Designing a minibinder for 5-hydroxyisourate hydrolase

The target is 5-hydroxyisourate hydrolase: MNTVSTHILDATSGAPATGVAVTLSADGTPLASGVTDADGRIGSFGDGPLEPGTYTLTFATGEYFDARGVESFYPEVVVTFRIPDGDRHFHVPLLLSPYAYSTYRGS

The starting binder is: SILDRFEPVLKGLSEEKQEIFYRVARRIIDSGDFTEEEQVIGLAKLVIVLRVNQAVDEYKENQ

Folding the sequences together gives this model.
């Protein structure tokens, strides 16, 4: 039974990015969503197993920066990744700034 | 330590950006979300993001 989490860190301030809406989708169909907590985390998406396949996390980062009065380039960040057959946890973090972002895979 | 290995890589970043690096890097290292290899990747990517931020800051200062 595969699971997914995320953690958003604001690289401009050095603090967690709190209150960011994030949606997990498959083939353009929303499956689950969450909002990052005070530590910038969403620990799991949805309550069911994730079958093998291709998934997308969409981070509403433009709204986050808009609320802070910060000019930013990306209205949202979209990360597509694969979940293989198995029983694993996939951590998909986001290092965020107004004009750049980076992601990588954790576990 | 992994942080000691990154000290020379931070050369050229402002003191403010280096402070941000250590603050965020500590969270990455202490989170429990990453293997040692994944930590190296995350810290390297953090350096890149901070260098971009600094370049943008410097561009705006010359406007």
């Amino acid at each position: 039974m595969n699971t997914v989490s995320t953690h958003i860190l604001d690289a401009t301030s050095g603090a967690p990015a709190t209150g960011v809406a994030v949606t997990l989708s498959a083939d353009g169909t929303p499956l689950a969503s969450g909002v990052t907590d005070a530590d910038g985390r969403i620990g799991s998406f949805g309550d069911g197993p994730l079958e093998p396949g291709t998934y997308t996390l969409t981070f509403a980062t433009g709204e986050y920066f808009d609320a802070r009065g910060v000019e930013s380039f990306y209205p949202e960040v979209v990360v597509t990744f694969r979940i293989p057959d198995g029983d694993r946890h996939f951590h998909v973090p986001l290092l965020l700034s107004p004009y750049a972002y980076s992601t990588y895979r954790g576990s | 330590s992994i942080l000691d290995r990154f000290e020379p890589v931070l050369k050229g970043l402002s003191e403010e950006k280096q402070e941000i690096f250590y603050r965020v890097a500590r969270r990455i290292i202490d989170s429990g979300d990453f293997t040692e290899e994944e930590q190296v990747i995350g810290l390297a990517k953090l350096v890149i993001v901070l260098r971009v931020n600094q370049a943008v800051d410097e561009y705006k200062e010359n406007q």

All structures and binding outcomes here are predicted by computation, and none is measured.

The first mutant has asparagine in place of Gly32, in a binder loop. If this edit is made, the binder is predicted to bind about equally well. Glycine has no consistent contact with the target, and asparagine only grazes target Ser107, so the added amide seems to find little to do. The starting binder remains the parent sequence, the best design so far, on which each mutant is built.

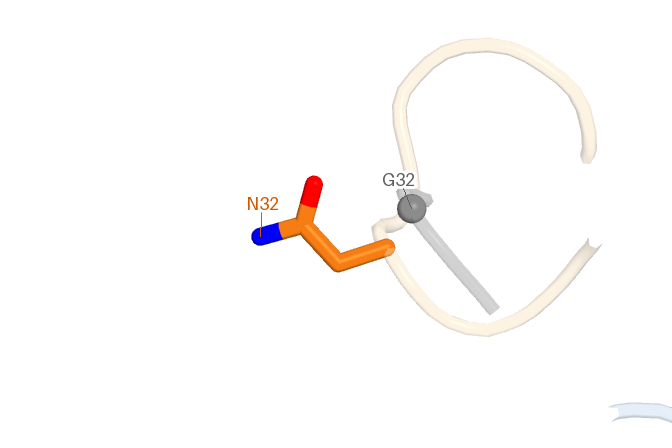
Asparagine in place of Gly32, with the old side chain gray and the new one orange; target residues, blue elsewhere, are too distant to appear. Each close-up shows one of several predicted models, with close polar atoms joined by dashes; a bond that most other predictions lack is treated as absent in the text.

Following an edit that puts lysine in place of Arg23, in helix 2, the binder is expected to bind about as strongly as before. Arginine lies against target Gly14 and hydrogen-bonds to the backbone of target Ser13. Lysine keeps the positive charge and the packing but drops the hydrogen bond, which suggests that this bond contributes little.

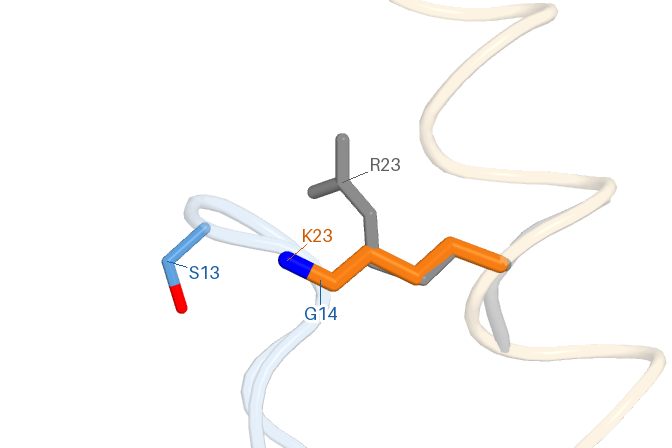
Lysine in place of Arg23, with target Ser13 and Gly14.

The mutant with tyrosine in place of Gly42 and leucine in place of Asn53, both in helix 3, is predicted to have lower affinity. In the parent sequence, Gly42 lightly touches target Leu95 and Tyr104, and Asn53 hydrogen-bonds to target Ser97. The mutant cannot be placed reliably on the target, so its contacts are unknown. A large ring may not fit where glycine sits, and a leucine side chain cannot hydrogen-bond, but this pairing does not separate the two possibilities.

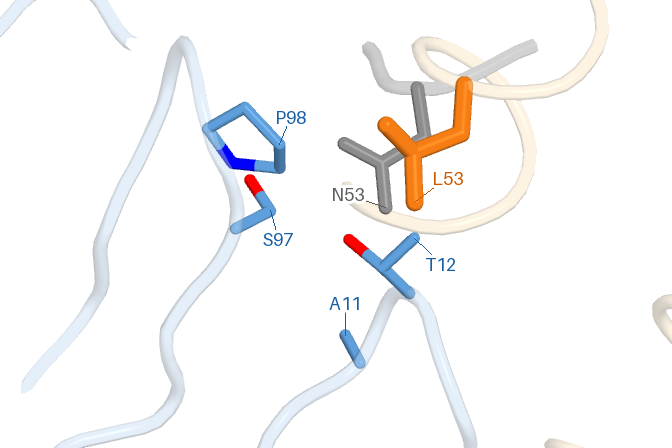
Leucine in place of Asn53, with target Ala11, Thr12, Ser97 and Pro98.

If the binder takes on asparagine in place of both Gly32 and Lys45, its predicted engagement with the target is roughly preserved. Lys45, in helix 3, rests along target Ser102, Thr103 and Tyr104. The shorter asparagine loses Thr103, but still meets Ser102 and Tyr104 and adds a hydrogen bond to Ser102. Asn32 again brushes target Ser107, while binder Arg27 leaves target Leu9. The gains and losses may cancel.

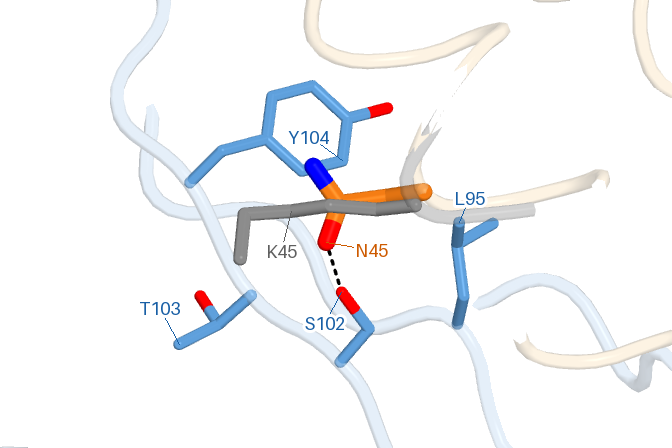
Asparagine in place of Lys45, with target Leu95, Ser102, Thr103 and Tyr104.

With isoleucine in place of Val56, in helix 3, the modelled hold on the target is essentially unchanged. Valine sits against target Tyr99, whereas isoleucine, despite its extra carbon, only skims it. A larger hydrophobic side chain does not automatically pack more closely.

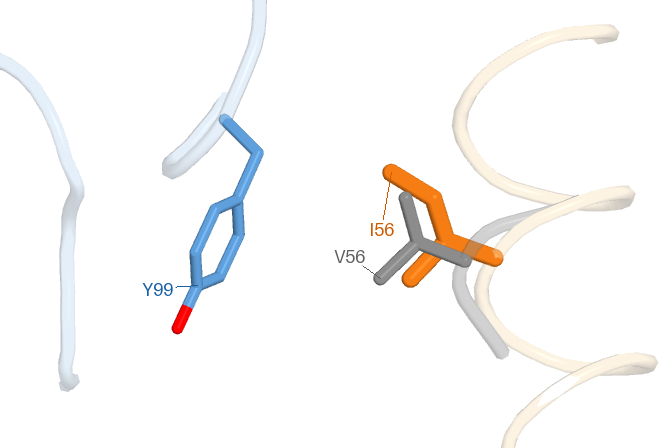
Isoleucine in place of Val56, with target Tyr99.

If leucine goes in place of Gly32 and tyrosine in place of Glu38, the binder is expected to bind about equally well. Leu32 finds no lasting partner. Glu38, in helix 3, forms a salt bridge with target Arg105, touches Gly106 and hydrogen-bonds to Ser107. Tyrosine covers the same stretch through packing alone. Elsewhere, binder Ser31 gains a hydrogen bond to target Arg41, while binder Asp33 loses those to target His91 and Ser107. The Arg105 salt bridge appears replaceable.

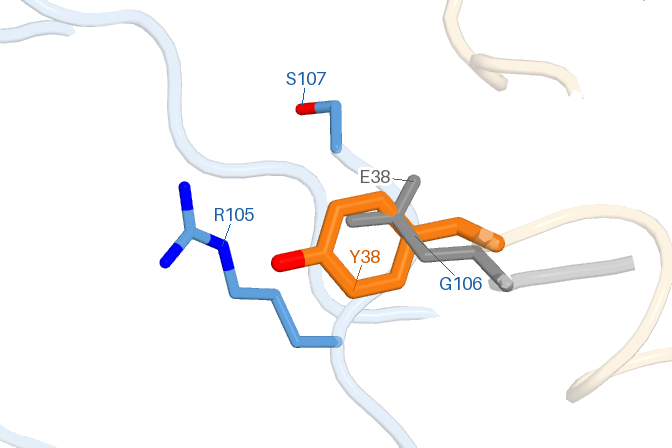
Tyrosine in place of Glu38, with target Arg105, Gly106 and Ser107.

Following an edit that puts asparagine in place of Ser31, at the end of helix 2, computed binding is about as strong as before. Serine only just reaches target Arg41. The longer amide hydrogen-bonds to target His7, Arg41 and His91, and binder Glu38 gains a bond to the backbone of target Ser107. These additions bring no clear benefit, perhaps because polar groups must give up bonds to water to form them.

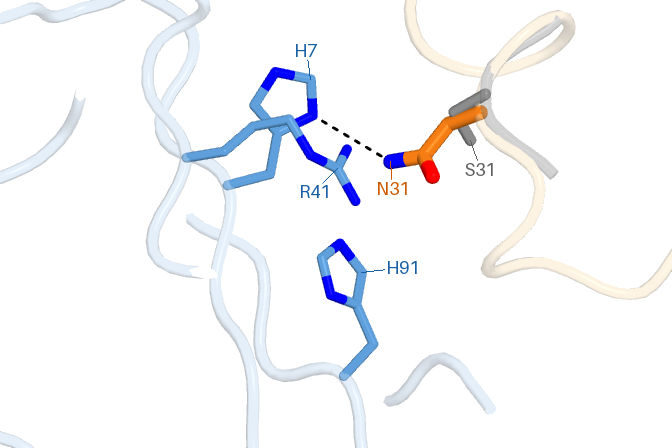
Asparagine in place of Ser31, with target His7, Arg41 and His91.

The mutant with alanine in place of Val49, in helix 3, is predicted to keep about the same affinity. Valine makes glancing contact with target Ala11, Ser97, Tyr101 and Ser102, and alanine retains only the touch on Ala11. Binder Ile20 gains packing with target Ser13, and binder Glu38 bonds to the Ser107 backbone. Meanwhile, binder Arg23 loses packing with target Gly14, and binder Lys45 with target Ser102 and Thr103. Valine's light contacts seem dispensable.

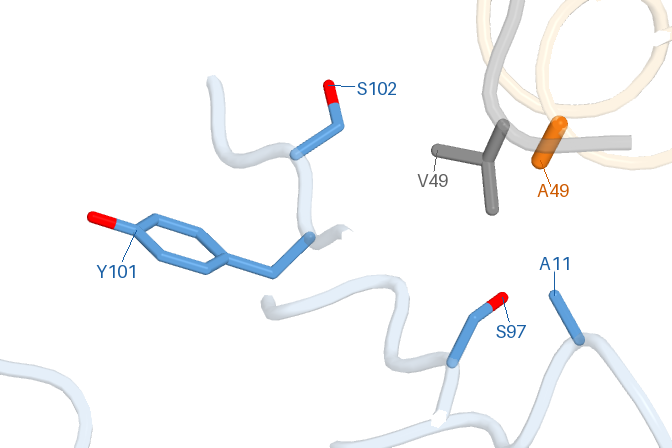
Alanine in place of Val49, with target Ala11, Ser97, Tyr101 and Ser102.

If the binder takes on lysine in place of Arg5 and isoleucine in place of Val24, its engagement is expected to stay much the same. Position 5, in helix 1, makes no stable target contact with either side chain. Val24, in helix 2, nestles against target Leu9 and Gly14. Isoleucine keeps these and reaches Ala11, and binder Ile20 picks up target Ser13. There appears to be room at position 24 for a slightly larger aliphatic group, but no clear reward.

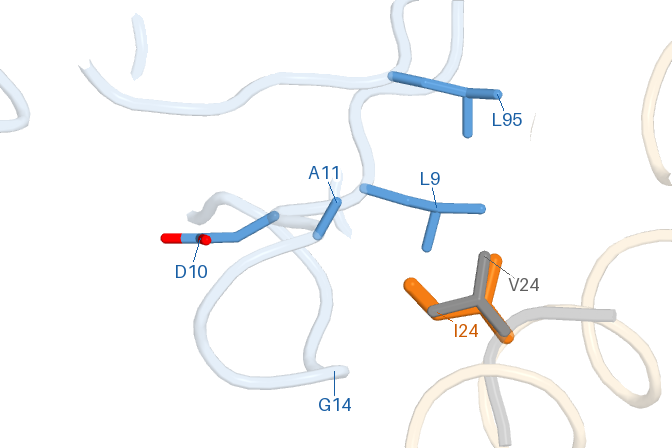
Isoleucine in place of Val24, with target Leu9, Asp10, Ala11, Gly14 and Leu95.

With isoleucine in place of Phe34, in the loop before helix 3, the predicted hold is about unchanged. The phenylalanine ring lies against target His91, Pro93, Tyr104 and Gly106, whereas isoleucine merely grazes Ser107. Binder Asp33 also loses its salt bridge to target Arg41 and its hydrogen bond to His91, while binder Glu38 gains a bond to the Ser107 backbone. So much is lost at so little cost that the ring may be worth less than it looks. The parent sequence is still the starting binder.

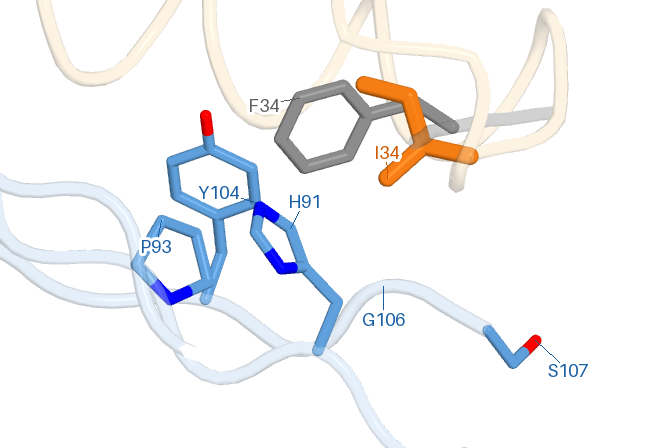
Isoleucine in place of Phe34, with target His91, Pro93, Tyr104, Gly106 and Ser107.

If aspartate goes in place of Phe34, the binder is predicted to bind better. Aspartate gives up the ring's packing and hydrogen-bonds to the backbone of Ser107, the target's last residue. Binder Asp33 loses its contacts with target Arg41 and His91. Since isoleucine also removes the ring and brings no gain, the benefit probably comes from aspartate itself, a short polar side chain well suited to loops and to accepting bonds from backbone amides. This mutant becomes the parent sequence.

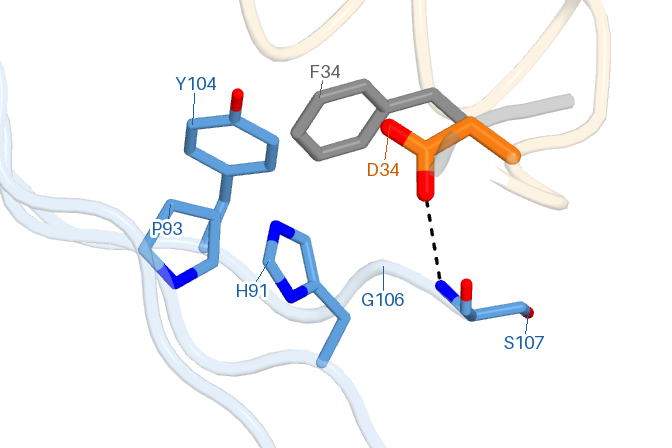
Aspartate in place of Phe34, with target His91, Pro93, Tyr104, Gly106 and Ser107.

Following an edit that puts serine in place of Asn53, in helix 3, the binder is expected to bind more weakly than the new parent sequence. Asparagine hydrogen-bonds to Ser97 on a target strand, while serine has no persistent target contact. Serine is also polar, but it is probably too short to span the gap. Because this edit comes alone, it points directly to the value of Asn53, which is kept.

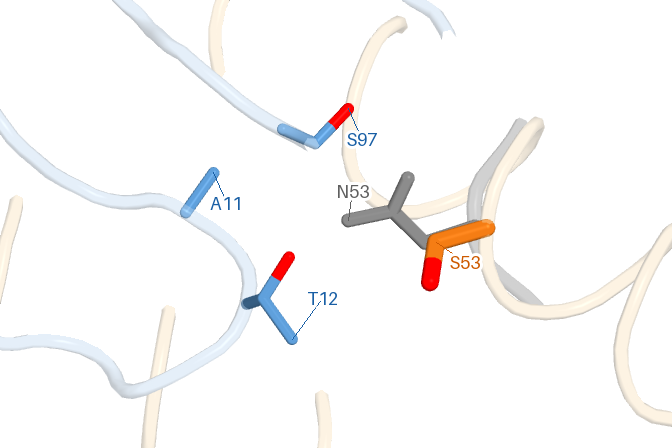
Serine in place of Asn53, with target Ala11, Thr12 and Ser97.

The combination of tyrosine in place of Arg23 and asparagine in place of Lys45 is computed to be affinity-lowering. Tyr23 stays against target Gly14 but lacks arginine's hydrogen bond to the Ser13 backbone. In this parent sequence, Lys45 already hydrogen-bonds to target Ser102, so asparagine merely keeps that bond while losing Thr103 and Tyr104. Binder Arg27 also loses a salt bridge to target Asp39. Earlier mutants tolerate both Asn45 and the loss of the Ser13 bond, so the cause could be the tyrosine, the reduced packing in this background, or both.

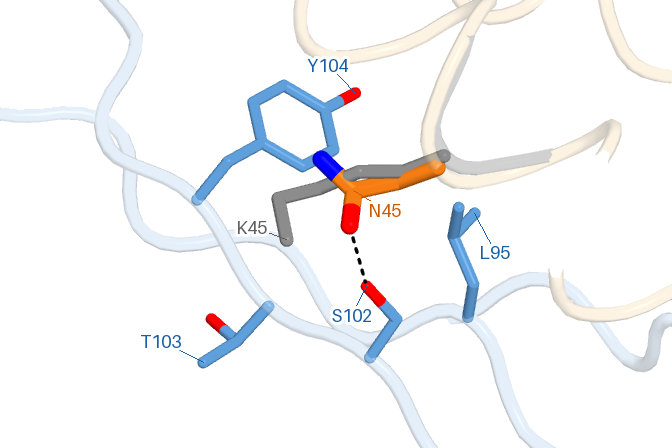
Asparagine in place of Lys45, with target Leu95, Ser102, Thr103 and Tyr104.

If the binder takes on glutamine in place of Val24, its predicted engagement is impaired. Glutamine retains valine's packing with target Leu9 and Gly14 and adds a hydrogen bond to the Asp10 backbone. Binder Arg23 shifts its hydrogen bond from the backbone of target Ser13 to that of Gly14, and binder Arg27 meets target His7. Given that isoleucine is tolerated here, burying a polar amide beside Leu9 may cost more than the new bond repays.

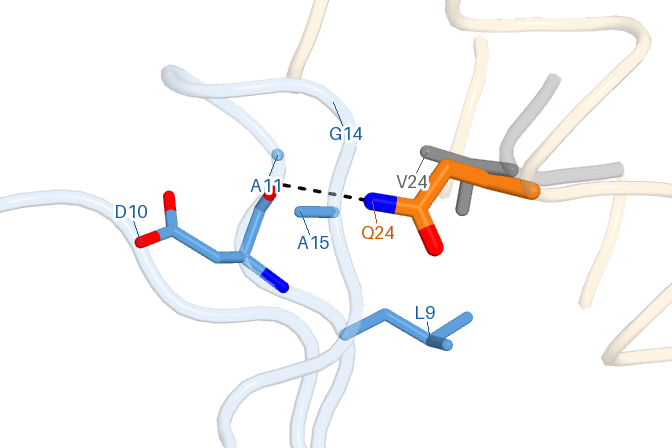
Glutamine in place of Val24, with target Leu9, Asp10, Ala11, Gly14 and Ala15.

With tyrosine in place of both Val24 and Gly42, the modelled hold loosens greatly. In the parent sequence, Val24 fits against target Leu9 and Gly14, and Gly42 just touches target Leu95 and Tyr104. The mutant yields no trustworthy bound arrangement, so there are no new contacts to read. Crowding by the large rings is a reasonable inference, though neither can be singled out.

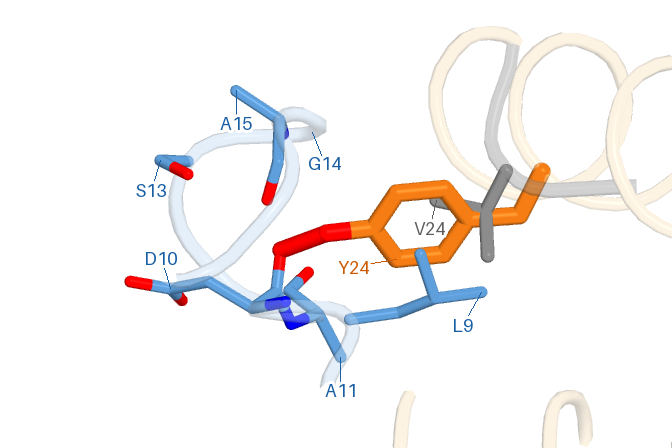
Tyrosine in place of Val24, with target Leu9, Asp10, Ala11, Ser13, Gly14 and Ala15.

If leucine goes in place of Arg27 and glutamate in place of Ala44, the binder is predicted to bind far better. Arg27, in helix 2, lies over target Leu9 and Pro16 and forms a salt bridge with Asp39. Leucine surrenders the salt bridge but covers Leu9, Ala15 and Pro16, a nonpolar patch that plausibly suits it better than a charged residue. Position 44, in helix 3, has no regular target contact before or after.

The changes spread across the interface. Binder Ile20 settles against target Ala11, binder Val52 meets target Ala100, and binder Asn53 adds a hydrogen bond to the Ala11 backbone, while binder Lys45 loses its bond to target Ser102. Leucine offers the more visible explanation, but Glu44 could act indirectly, and neither edit is tested alone. Both join Asp34 in the parent sequence.

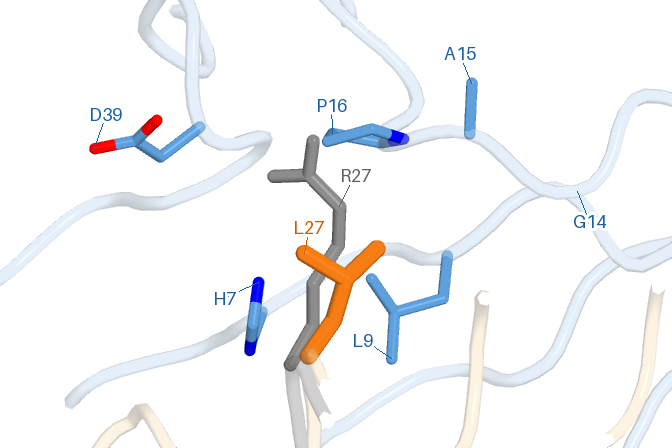
Leucine in place of Arg27, with target His7, Leu9, Gly14, Ala15, Pro16 and Asp39.

Following edits that put leucine in place of Ile20 and valine in place of Gly42, the binder is expected to bind more weakly. Position 20, in helix 2, moves from target Ala11 to Thr12. Val42 presses against target Leu95 and Tyr104, which glycine hardly reaches. Binder Asp33 gains a hydrogen bond to target His7, and binder Lys60 meets target Tyr99. However, binder Asp34 and Glu38 lose their bonds to the backbone of target Ser107, and binder Ile41 leaves target Tyr104. Valine may wedge this end of helix 3 away, although Leu20 may share the blame. Neither edit is kept.

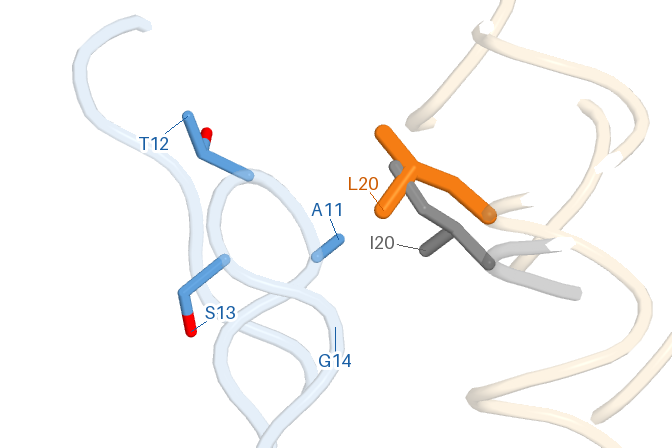
Leucine in place of Ile20, with target Ala11, Thr12, Ser13 and Gly14.

The best design overall has leucine in place of Arg27, aspartate in place of Phe34 and glutamate in place of Ala44. It is predicted to bind far better than the starting binder, and its interface is modelled with confidence.

Its sequence is: SILDRFEPVLKGLSEEKQEIFYRVARLIIDSGDDTEEEQVIGLEKLVIVLRVNQAVDEYKENQ

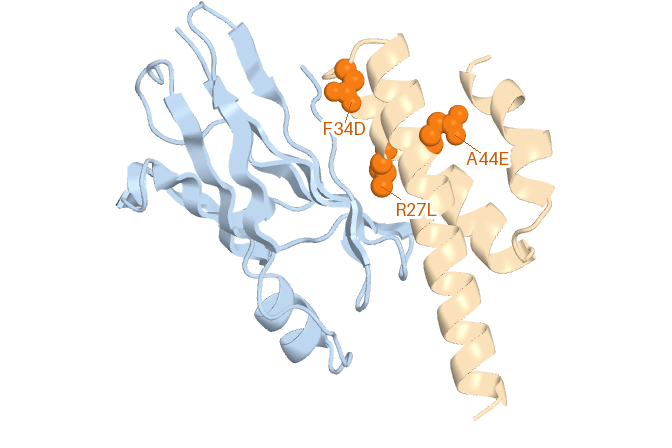
The whole final complex, with the target pale blue, the binder pale orange and the side chains of Leu27, Asp34 and Glu44 as orange spheres.

For this target, the predictions favor an aliphatic face on binder helix 2, where Ile20, Val24, Leu27 and Ile28 together cover target Leu9, Ala11 and Gly14 through Pro16. The support for Leu27 comes only in company with Glu44. They also favor short or acidic hydrogen-bond acceptors near the target's end, where binder Asp34 and Glu38 engage the Ser107 backbone, although tyrosine is tolerated at position 38 in an early mutant. Binder Asp33 pairs with target Arg41 in the final model, but that salt bridge appears optional.

Along helix 3, the predictions favor asparagine at position 53, with the length and polarity to bond to target Ser97 and the Ala11 backbone. Binder Ile41 and Lys45 supply packing around target Tyr104, and binder Val52 and Val56 meet target Ala100 and Tyr99. The predictions argue against shortening Asn53 to serine and against polar glutamine at position 24. They also suggest avoiding a large ring at position 24 and keeping glycine at position 42, with the caution that both lessons rest on paired edits.